The target is bacterial gluconokinase.

Target sequence: MSIHNTAVVIIIMGVSGSGKSTIGKLLSEELSIEFYDGDDFHPKENIEKMKAGHPLNDHDRAGWLAAIHDFGHHQIQNQQSCIIACSALKKSYRDLLRKDMHDQLKIVYLEGDFQTIQTRLAQRKSHFMPTALLQSQFETLEPPQNAIRVDLRLSPEEIVKNIVKQLS

Starting minibinder: MSEEERRRRIARLLEMLRRRLPGILLQSARFIAEVYVSADDLEEAKRKIFEGLTPEQARAVERIFREFEAQ

A model of the two together, with the target as the first chain:
């Protein structure tokens, strides 16, 4: 199914430091499709819980993923494509996002090994990413099998061109 | 320490990290606060937190830890 003929939801996935927002915004400009940060979809309850020092549980995460899904599904029903940055590290998370959208949900996986991501994070002074936290994300990561995969060693411009080629 | 006290300390350190380190990722601030407050071995916790941070980042966090303990 081509993005020229049918509205799509494009999920930009990857671990922290993979550049989801950077690539999502560049792709948004290239395709004239609106970009959204998945972290903005957390229910108020999740935000309050995190501020209170509590970890989010599976129920909280499911509510967050459902909010992203409901937005994307609504966009499809209104014939509006969208790009959403969401780590979406587990297959079960991606299955929730895809519910009732089938091939209209496209997964773009920003793929890089641990050292590549760690090097990129070291250049981001404001992020403060401990190695153990990045390790836990890679341990959680279940690489998608049916996805648009792009190599993070490419420049952002080449990554966007690669994504566009695979979308067509 | 009680679970309630632990959570209050995590929330307080989390707020300090987010206020003092503009741009810090929420997940990073939560990780740092949780590991530090919950530590049985504080030096091991600091090593775990500081691994992967630049020296400047580690110094900024260490200063916040000292302020946190002084409260």
């Amino acid at each position: 199914m081509s993005i020229h003929n049918t509205a799509v939801v494009i999920i930009i996935m990857g671990v922290s430091g993979s550049g989801k927002s950077t690539i999502g915004k560049l792709l948004s400009e290239e395709l004239s499709i609106e970009f959204y940060d998945g972290d903005d979809f957390h229910p108020k309850e999740n935000i309050e819980k995190m501020k209170a020092g509590h970890p989010l549980n599976d129920h909280d995460r499911a509510g967050w993923l459902a909010a992203i899904h409901d937005f994307g599904h609504h966009q499809i029903q209104n014939q509006q494509s969208c790009i959403i940055a969401c780590s979406a590290l587990k297959k079960s998370y991606r299955d929730l996002l895809r519910k009732d959208m089938h091939d209209q949900l496209k997964i773009v996986y920003l793929e890089g090994d641990f050292q590549t991501i760690q090097t990129r994070l070291a250049q981001r002074k404001s992020h403060f990413m401990p190695t153990a936290l990045l390790q836990s994300q890679f341990e959680t990561l279940e690489p998608p099998q049916n996805a648009i995969r792009v190599d993070l060693r490419l420049s952002p411009e080449e990554i966007v061109k690669n994504i566009v080629k695979q979308l067509s | 320490m009680s679970e309630e006290e632990r959570r209050r300390r995590i929330a307080r350190l989390l707020e300090m990290l987010r206020r003092r380190l503009p741009g810090i990722l929420l997940q990073s601030a939560r990780f740092i606060a949780e590991v530090y407050v919950s530590a049985d071995d504080l030096e091991e916790a600091k090593r775990k937190i500081f691994e992967g941070l630049t020296p400047e980042q580690a110094r900024a966090v260490e200063r916040i830890f000292r302020e946190f303990e002084a409260q």

All structures and binding effects here are computed predictions rather than laboratory measurements.

## Mutant 1

Problem: In which direction does F31D/Q57E/V61I push predicted binding?

Solution: Sharply downward, so the starting design remains the reference, the best design so far. In it, binder F31 on helix 2 rests against target P130, A132 and L133, while Q57 and V61 on helix 4 meet target F128. The mutant cannot be placed reliably. Putting a charged aspartate against a nonpolar patch is the likeliest cause, though no swap is isolated.

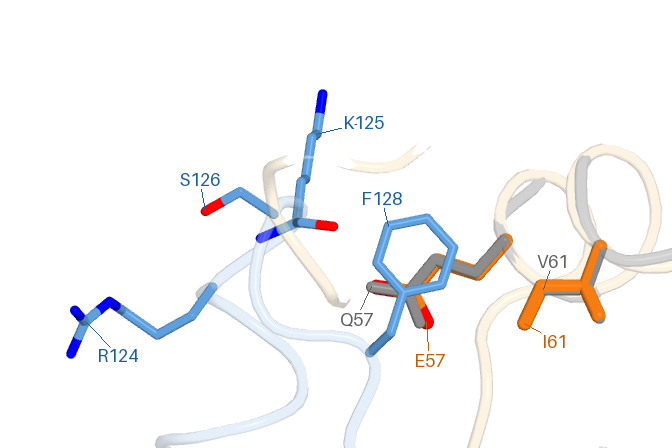
Q57E/V61I overlaid on the reference pose near target K125, S126 and F128, with old side chains gray, new ones orange and target residues blue. Here and below, any dashes link polar atoms that lie close in one sampled model; a bond that most other predictions lack is treated as absent in the text.

## Mutant 2

Problem: Can you tell whether R7E/S28T/T54K compromises predicted binding?

Solution: It does, and the reference stays. On binder helix 1, E7 still touches target H54 but lacks arginine's hydrogen bond to it. T28 trades its bond to the target H127 backbone for packing, and loop residue K54 bonds to the target R124 backbone. These gains may be outweighed by losses, which include binder I24's backbone bond to target S126.

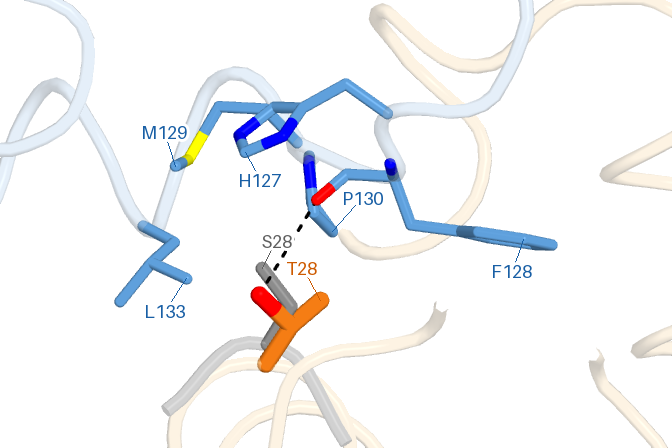
S28T beside target H127, F128, P130 and L133.

## Mutant 3

Problem: How does L25T/G52L/L53V rate in the prediction: helpful, harmful or neutral?

Solution: Very harmful, and no dependable pose emerges. In the reference's loops, L25 touches target H127, the G52 backbone bonds to target T131, and L53 lies against target F128, M129 and P130. Replacing flexible glycine and shortening its neighbour could distort that fit.

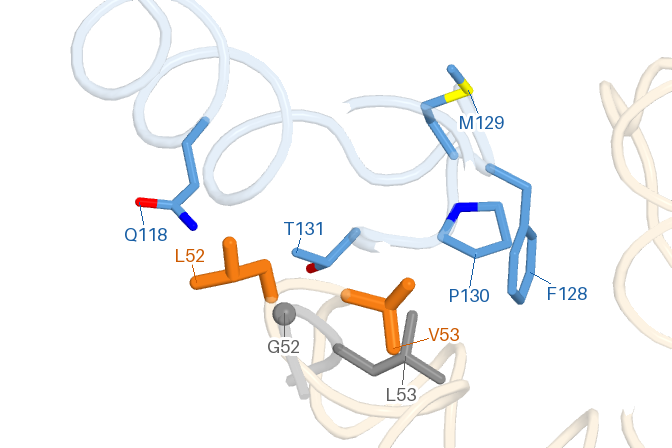
G52L/L53V near target F128, M129, P130 and T131.

## Mutant 4

Problem: What would you expect from applying I10K/L21F/I24V to the binder?

Solution: Expect much weaker binding. Reference I10 on helix 1 covers target G53, while loop residues L21 and I24 nestle against target F128. Added charge or reshaped packing might be responsible, but the mutant's placement is too uncertain to tell.

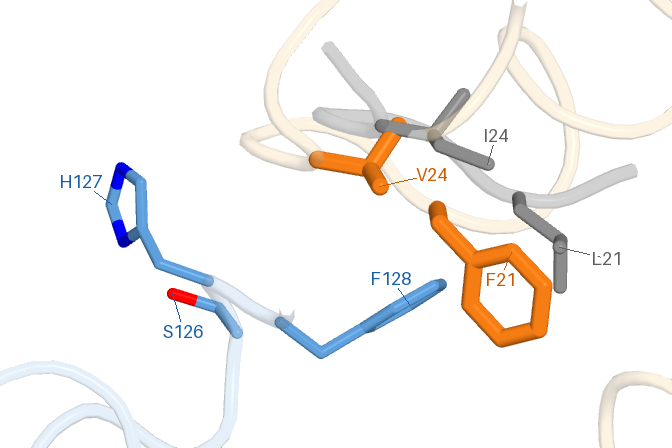
L21F/I24V near target S126, H127 and F128.

## Mutant 5

Problem: Would R7T/Q27Y/S28K help or hurt the modelled interaction?

Solution: Hurt, badly. The replaced binder residues all make hydrogen bonds: R7 to target H54, Q27 to target S16 and Q137, and S28 to the backbone of target H127 and F128. Lysine may be too long for serine's place on helix 2, although there is no trustworthy pose to check.

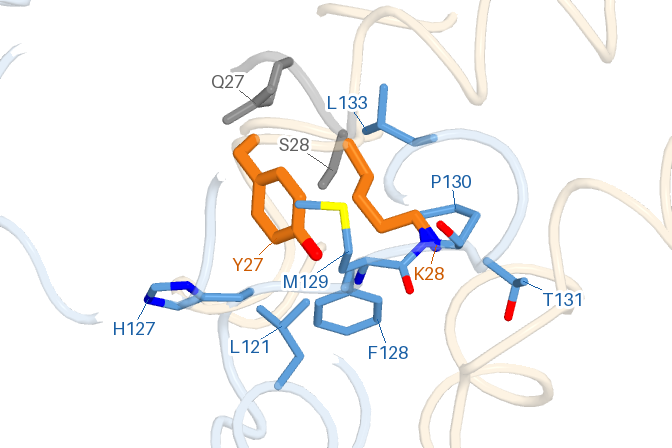
Q27Y/S28K overlaid on the reference pose near target H127, F128, M129 and L133.

## Mutant 6

Problem: Which way does P22L/I24M/F31T move predicted affinity?

Solution: Far downward, leaving no credible pose. In the reference loop, P22 only grazes target S126, while I24 bonds to its backbone and touches target F128. Threonine at binder position 31 probably covers target P130, A132 and L133 less well than phenylalanine, though the loop swaps may also contribute.

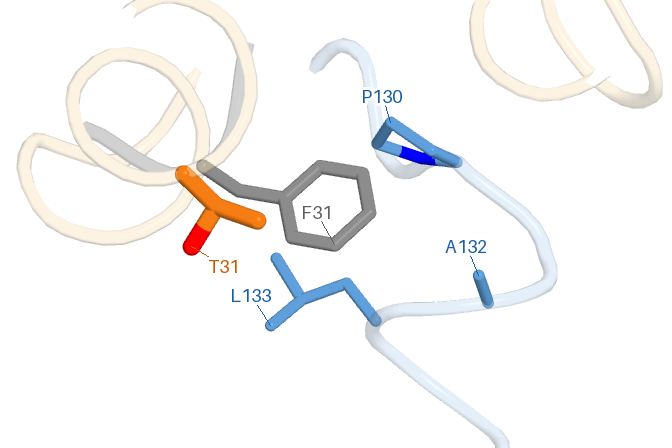
F31T overlaid on the reference pose beside target P130, A132 and L133.

## Mutant 7

Problem: Does L14E/I49V/E51Q compromise computed binding?

Solution: Yes, although the contacts hardly explain why. Binder positions 14 and 49, on helices 1 and 3, remain marginal to the interface, and loop residue Q51 keeps the backbone bonds to target T131. Contact with target G53 passes from binder I10 to R30. Poorer packing within the binder is one possibility.

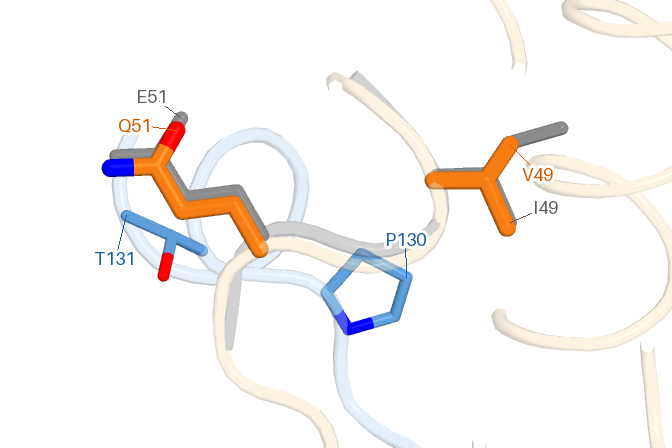
I49V/E51Q near target P130 and T131.

## Mutant 8

Problem: Is P22L/E34P/I49L predicted to be helpful, harmful or neutral?

Solution: Strongly harmful. Reference P22, E34 and I49 merely brush target S126, G53 and P130, respectively, yet the mutant finds no convincing pose. Proline lacks the backbone hydrogen that a helix uses for bonding, so E34P may disrupt binder helix 2.

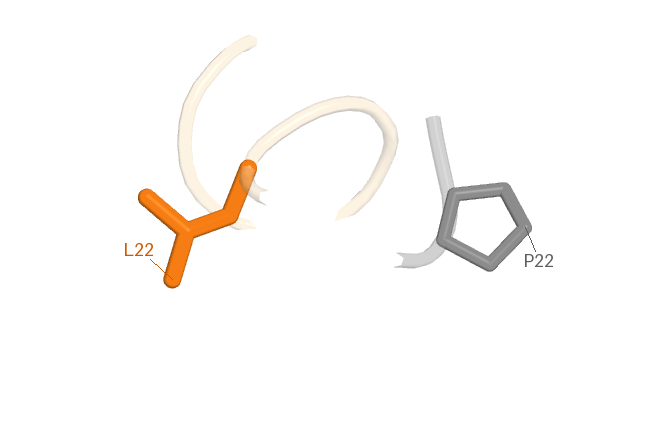
P22L overlaid on the reference pose, with no target residue close enough to draw.

## Mutant 9

Problem: What should you expect of L21K/L25S/G52Q against the target?

Solution: Expect far weaker binding, with the pose unresolved. The binder's loops give up leucines that touch target F128 and H127, along with the glycine whose backbone bonds to target T131. Lost nonpolar cover or reduced backbone freedom could account for this.

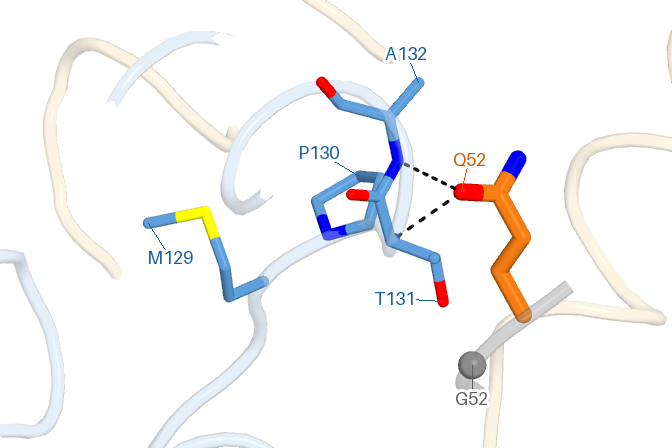
G52Q near target M129, P130, T131 and A132.

## Mutant 10

Problem: Would I10F/L25N/Q57E help or hurt predicted binding?

Solution: Help, and this becomes the reference. Binder F10 still covers target G53, while N25 exchanges packing against target H127 for a hydrogen bond to target S16. E57 bonds to the target backbone at H127 and F128 instead of K125, plausibly because a carboxylate suits backbone NH groups. Some bonds elsewhere disappear, and no swap earns sole credit. Still, Q57E now seems an unlikely sole cause of mutant 1's decline.

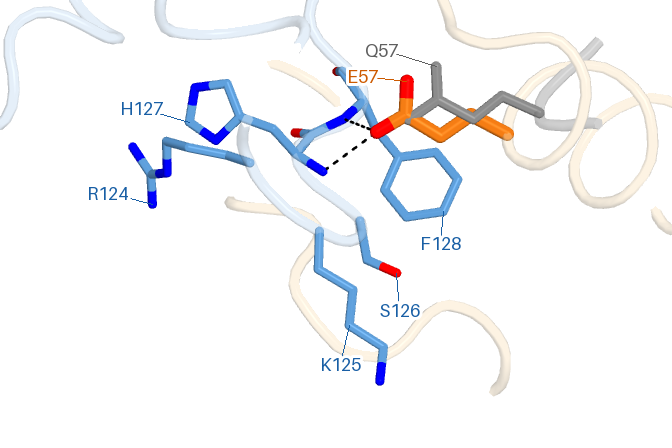
Q57E beside target K125, S126, H127 and F128.

## Mutant 11

Problem: In which direction does Q27F/R30F/V61I shift modelled binding?

Solution: Downward, so mutant 10 remains the reference. On binder helix 2, F27 forfeits glutamine's hydrogen bond to target Q137 and only skims target D39, H42 and L133. F30 keeps target M50 and adds P55, while I61 stays against target F128. The poorly seated F27 may cost more than F30 gains.

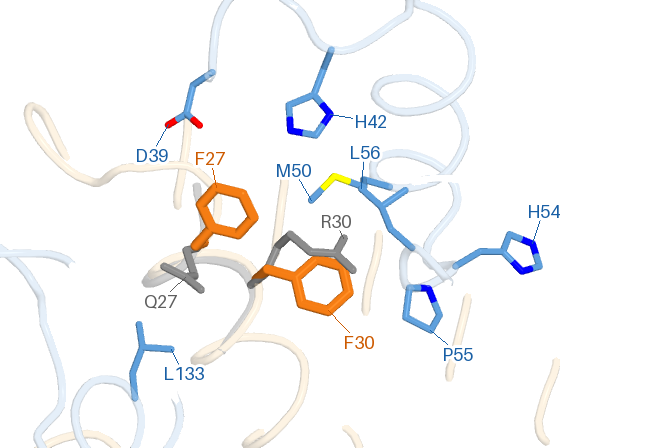
Q27F/R30F near target D39, H42, M50, P55 and L133.

## Mutant 12

Problem: Can you tell whether F10I/Q27F/R30F compromises predicted binding?

Solution: It strengthens it instead, giving a new reference. Binder F27 now settles against target H42, M50 and L56, and F30 spreads across target M50, G53, H54 and P55. The restored I10 touches target G53.

Mutant 11 has the same aromatic pair but carries F10 and I61, so the surroundings matter. Because binder positions 10 and 30 both approach target G53, the smaller isoleucine may leave the rings room to seat.

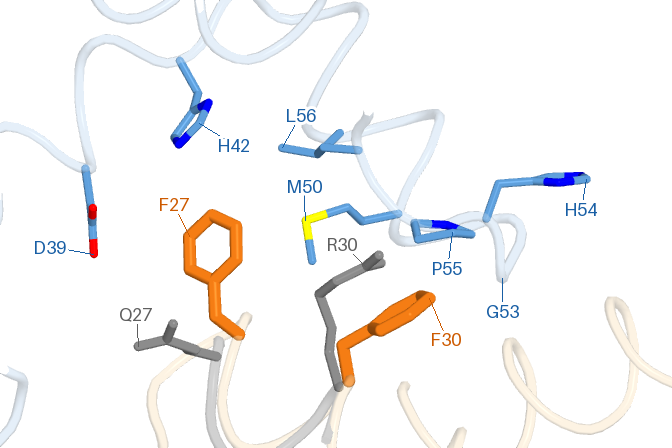
Q27F/R30F near target H42, M50, G53, H54, P55 and L56.

## Mutant 13

Problem: How would you rate F30Y/F31Q/E51N: helpful, harmful or neutral?

Solution: Very harmful to predicted binding. Binder Y30 retains its packing and adds a bond to the target G53 backbone, and N51 preserves the contacts with target T131. Q31, however, loses target P130 and A132, keeping only L133. This again suggests that the patch prefers a broad nonpolar side chain.

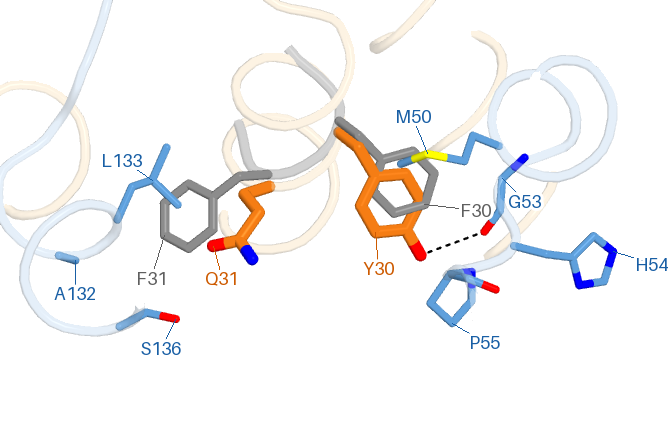
F30Y/F31Q near target M50, G53, P55, A132 and L133.

## Mutant 14

Problem: What would you expect if the binder carried L21M/G23Y/G52F?

Solution: Expect a large drop in binding. Neither M21 nor Y23 holds a lasting target contact. F52 reaches target Q118 and A122, but binder E51 loses its backbone bonds to target T131, bonding through its side chain instead, and L53 leaves target M129. The bulky ring probably displaces this loop.

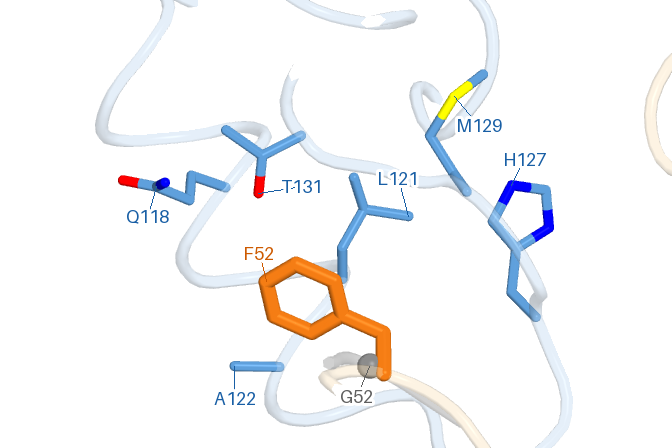
G52F near target Q118, A122, M129 and T131, with the reference binder overlaid on the mutant's pose.

## Mutant 15

Problem: Would S28T/K48R/V61I help or hurt the computed interaction?

Solution: Help, and these swaps join the reference. Binder T28 rests against target L133, which serine only grazes, perhaps thanks to the added methyl group. R48 on helix 3 touches target A132 more lightly than lysine does, and I61 keeps target F128. S28T and V61I also occur in unsuccessful mutants, so any benefit may depend on the accompanying residues.

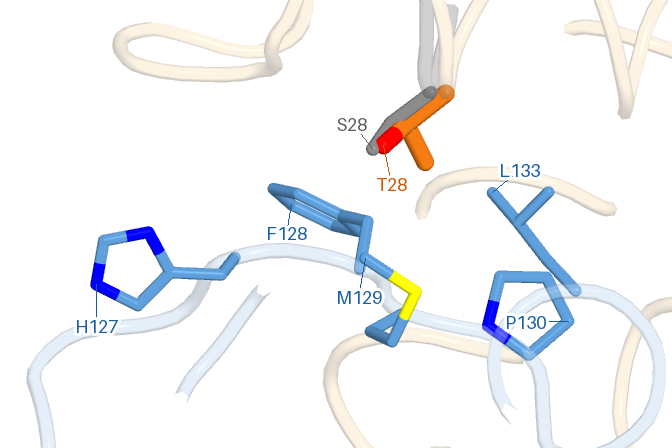
S28T beside target F128, M129, P130 and L133.

## Mutant 16

Problem: Which way does F27H/F30L/E51Y push predicted binding?

Solution: Downward. Binder H27 keeps target M50 but loses H42, and L30 no longer reaches target H54 or P55. Y51 preserves the backbone bonds to target T131, so reduced coverage by the smaller helix 2 side chains is the likelier explanation.

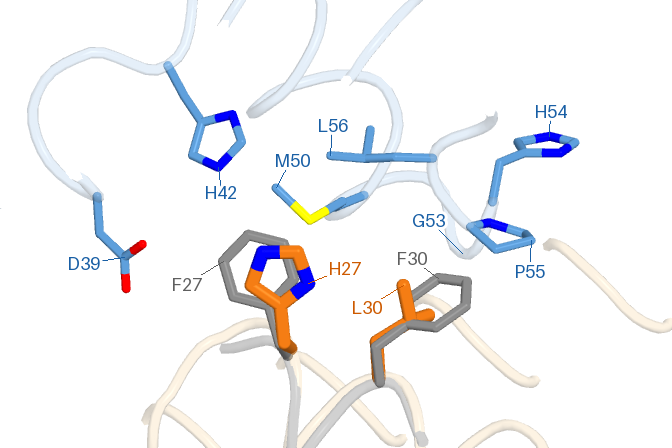
F27H/F30L near target H42, M50, H54 and P55.

## Mutant 17

Problem: Does L26F/F31R/I61P compromise modelled binding?

Solution: Yes, severely. On binder helix 2, F26 adds target K51 to its contacts with I47 and M50, but R31 abandons target P130 and A132. Binder I24 and T28 also lose their packing. Charge probably suits position 31 poorly, and P61, though still touching target F128, may destabilize helix 4.

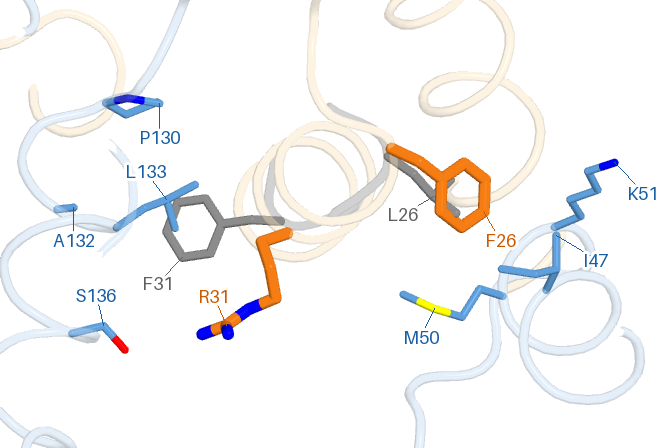
L26F/F31R near target I47, M50, K51, P130, A132 and L133.

## Mutant 18

Problem: Does R7S/F30Q/R48V rate as helpful, harmful or neutral?

Solution: Harmful in the prediction, so the reference stands. Binder Q30 retains only target M50, giving up G53, H54 and P55. S7 bonds to target H54 but lacks arginine's packing there and its bond to the target G53 backbone. V48 remains peripheral. Losing the ring at position 30 is plausibly the main cost.

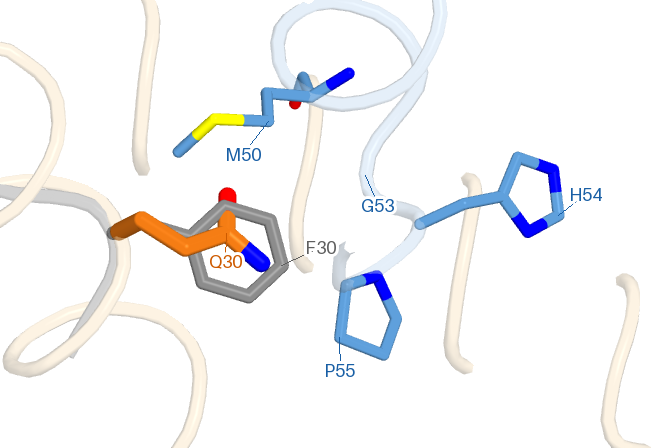
F30Q near target M50, G53, H54 and P55.

## What the target wants

The best design is mutant 15, predicted to bind far better than the start. It carries L25N/Q27F/S28T/R30F/K48R/Q57E/V61I.

Final sequence: MSEEERRRRIARLLEMLRRRLPGINLFTAFFIAEVYVSADDLEEAKRRIFEGLTPEEARAIERIFREFEAQ

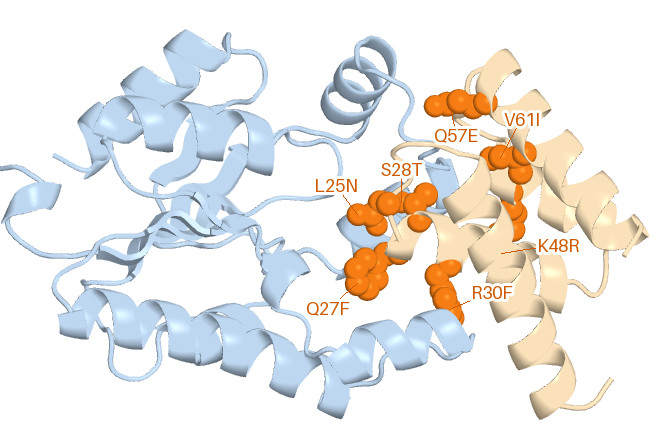
The final complex, with the target pale blue, the binder pale orange and side chains that differ from the start as orange spheres.

The predictions favor an aromatic face on binder helix 2: F27 against target H42 and M50, F30 across target M50 and G53 to P55, and F31 over target P130, A132 and L133. Nonpolar L26 and compact T28 extend this face, with I10 and the long, hydrogen-bonding R7 alongside on helix 1.

They also favor surrounding target F128 with the binder's aliphatic L21, I24, L53 and I61, while E57 accepts hydrogen bonds from the nearby target backbone. Binder position 51 holds target T131 largely through its backbone, with glycine preferred next door.

Because swaps come in groups, individual preferences remain inferences. The predictions argue against polar or charged residues at binder position 31, smaller replacements for F27 and F30, bulk at position 52, replacing L21, and proline within helices 2 and 4.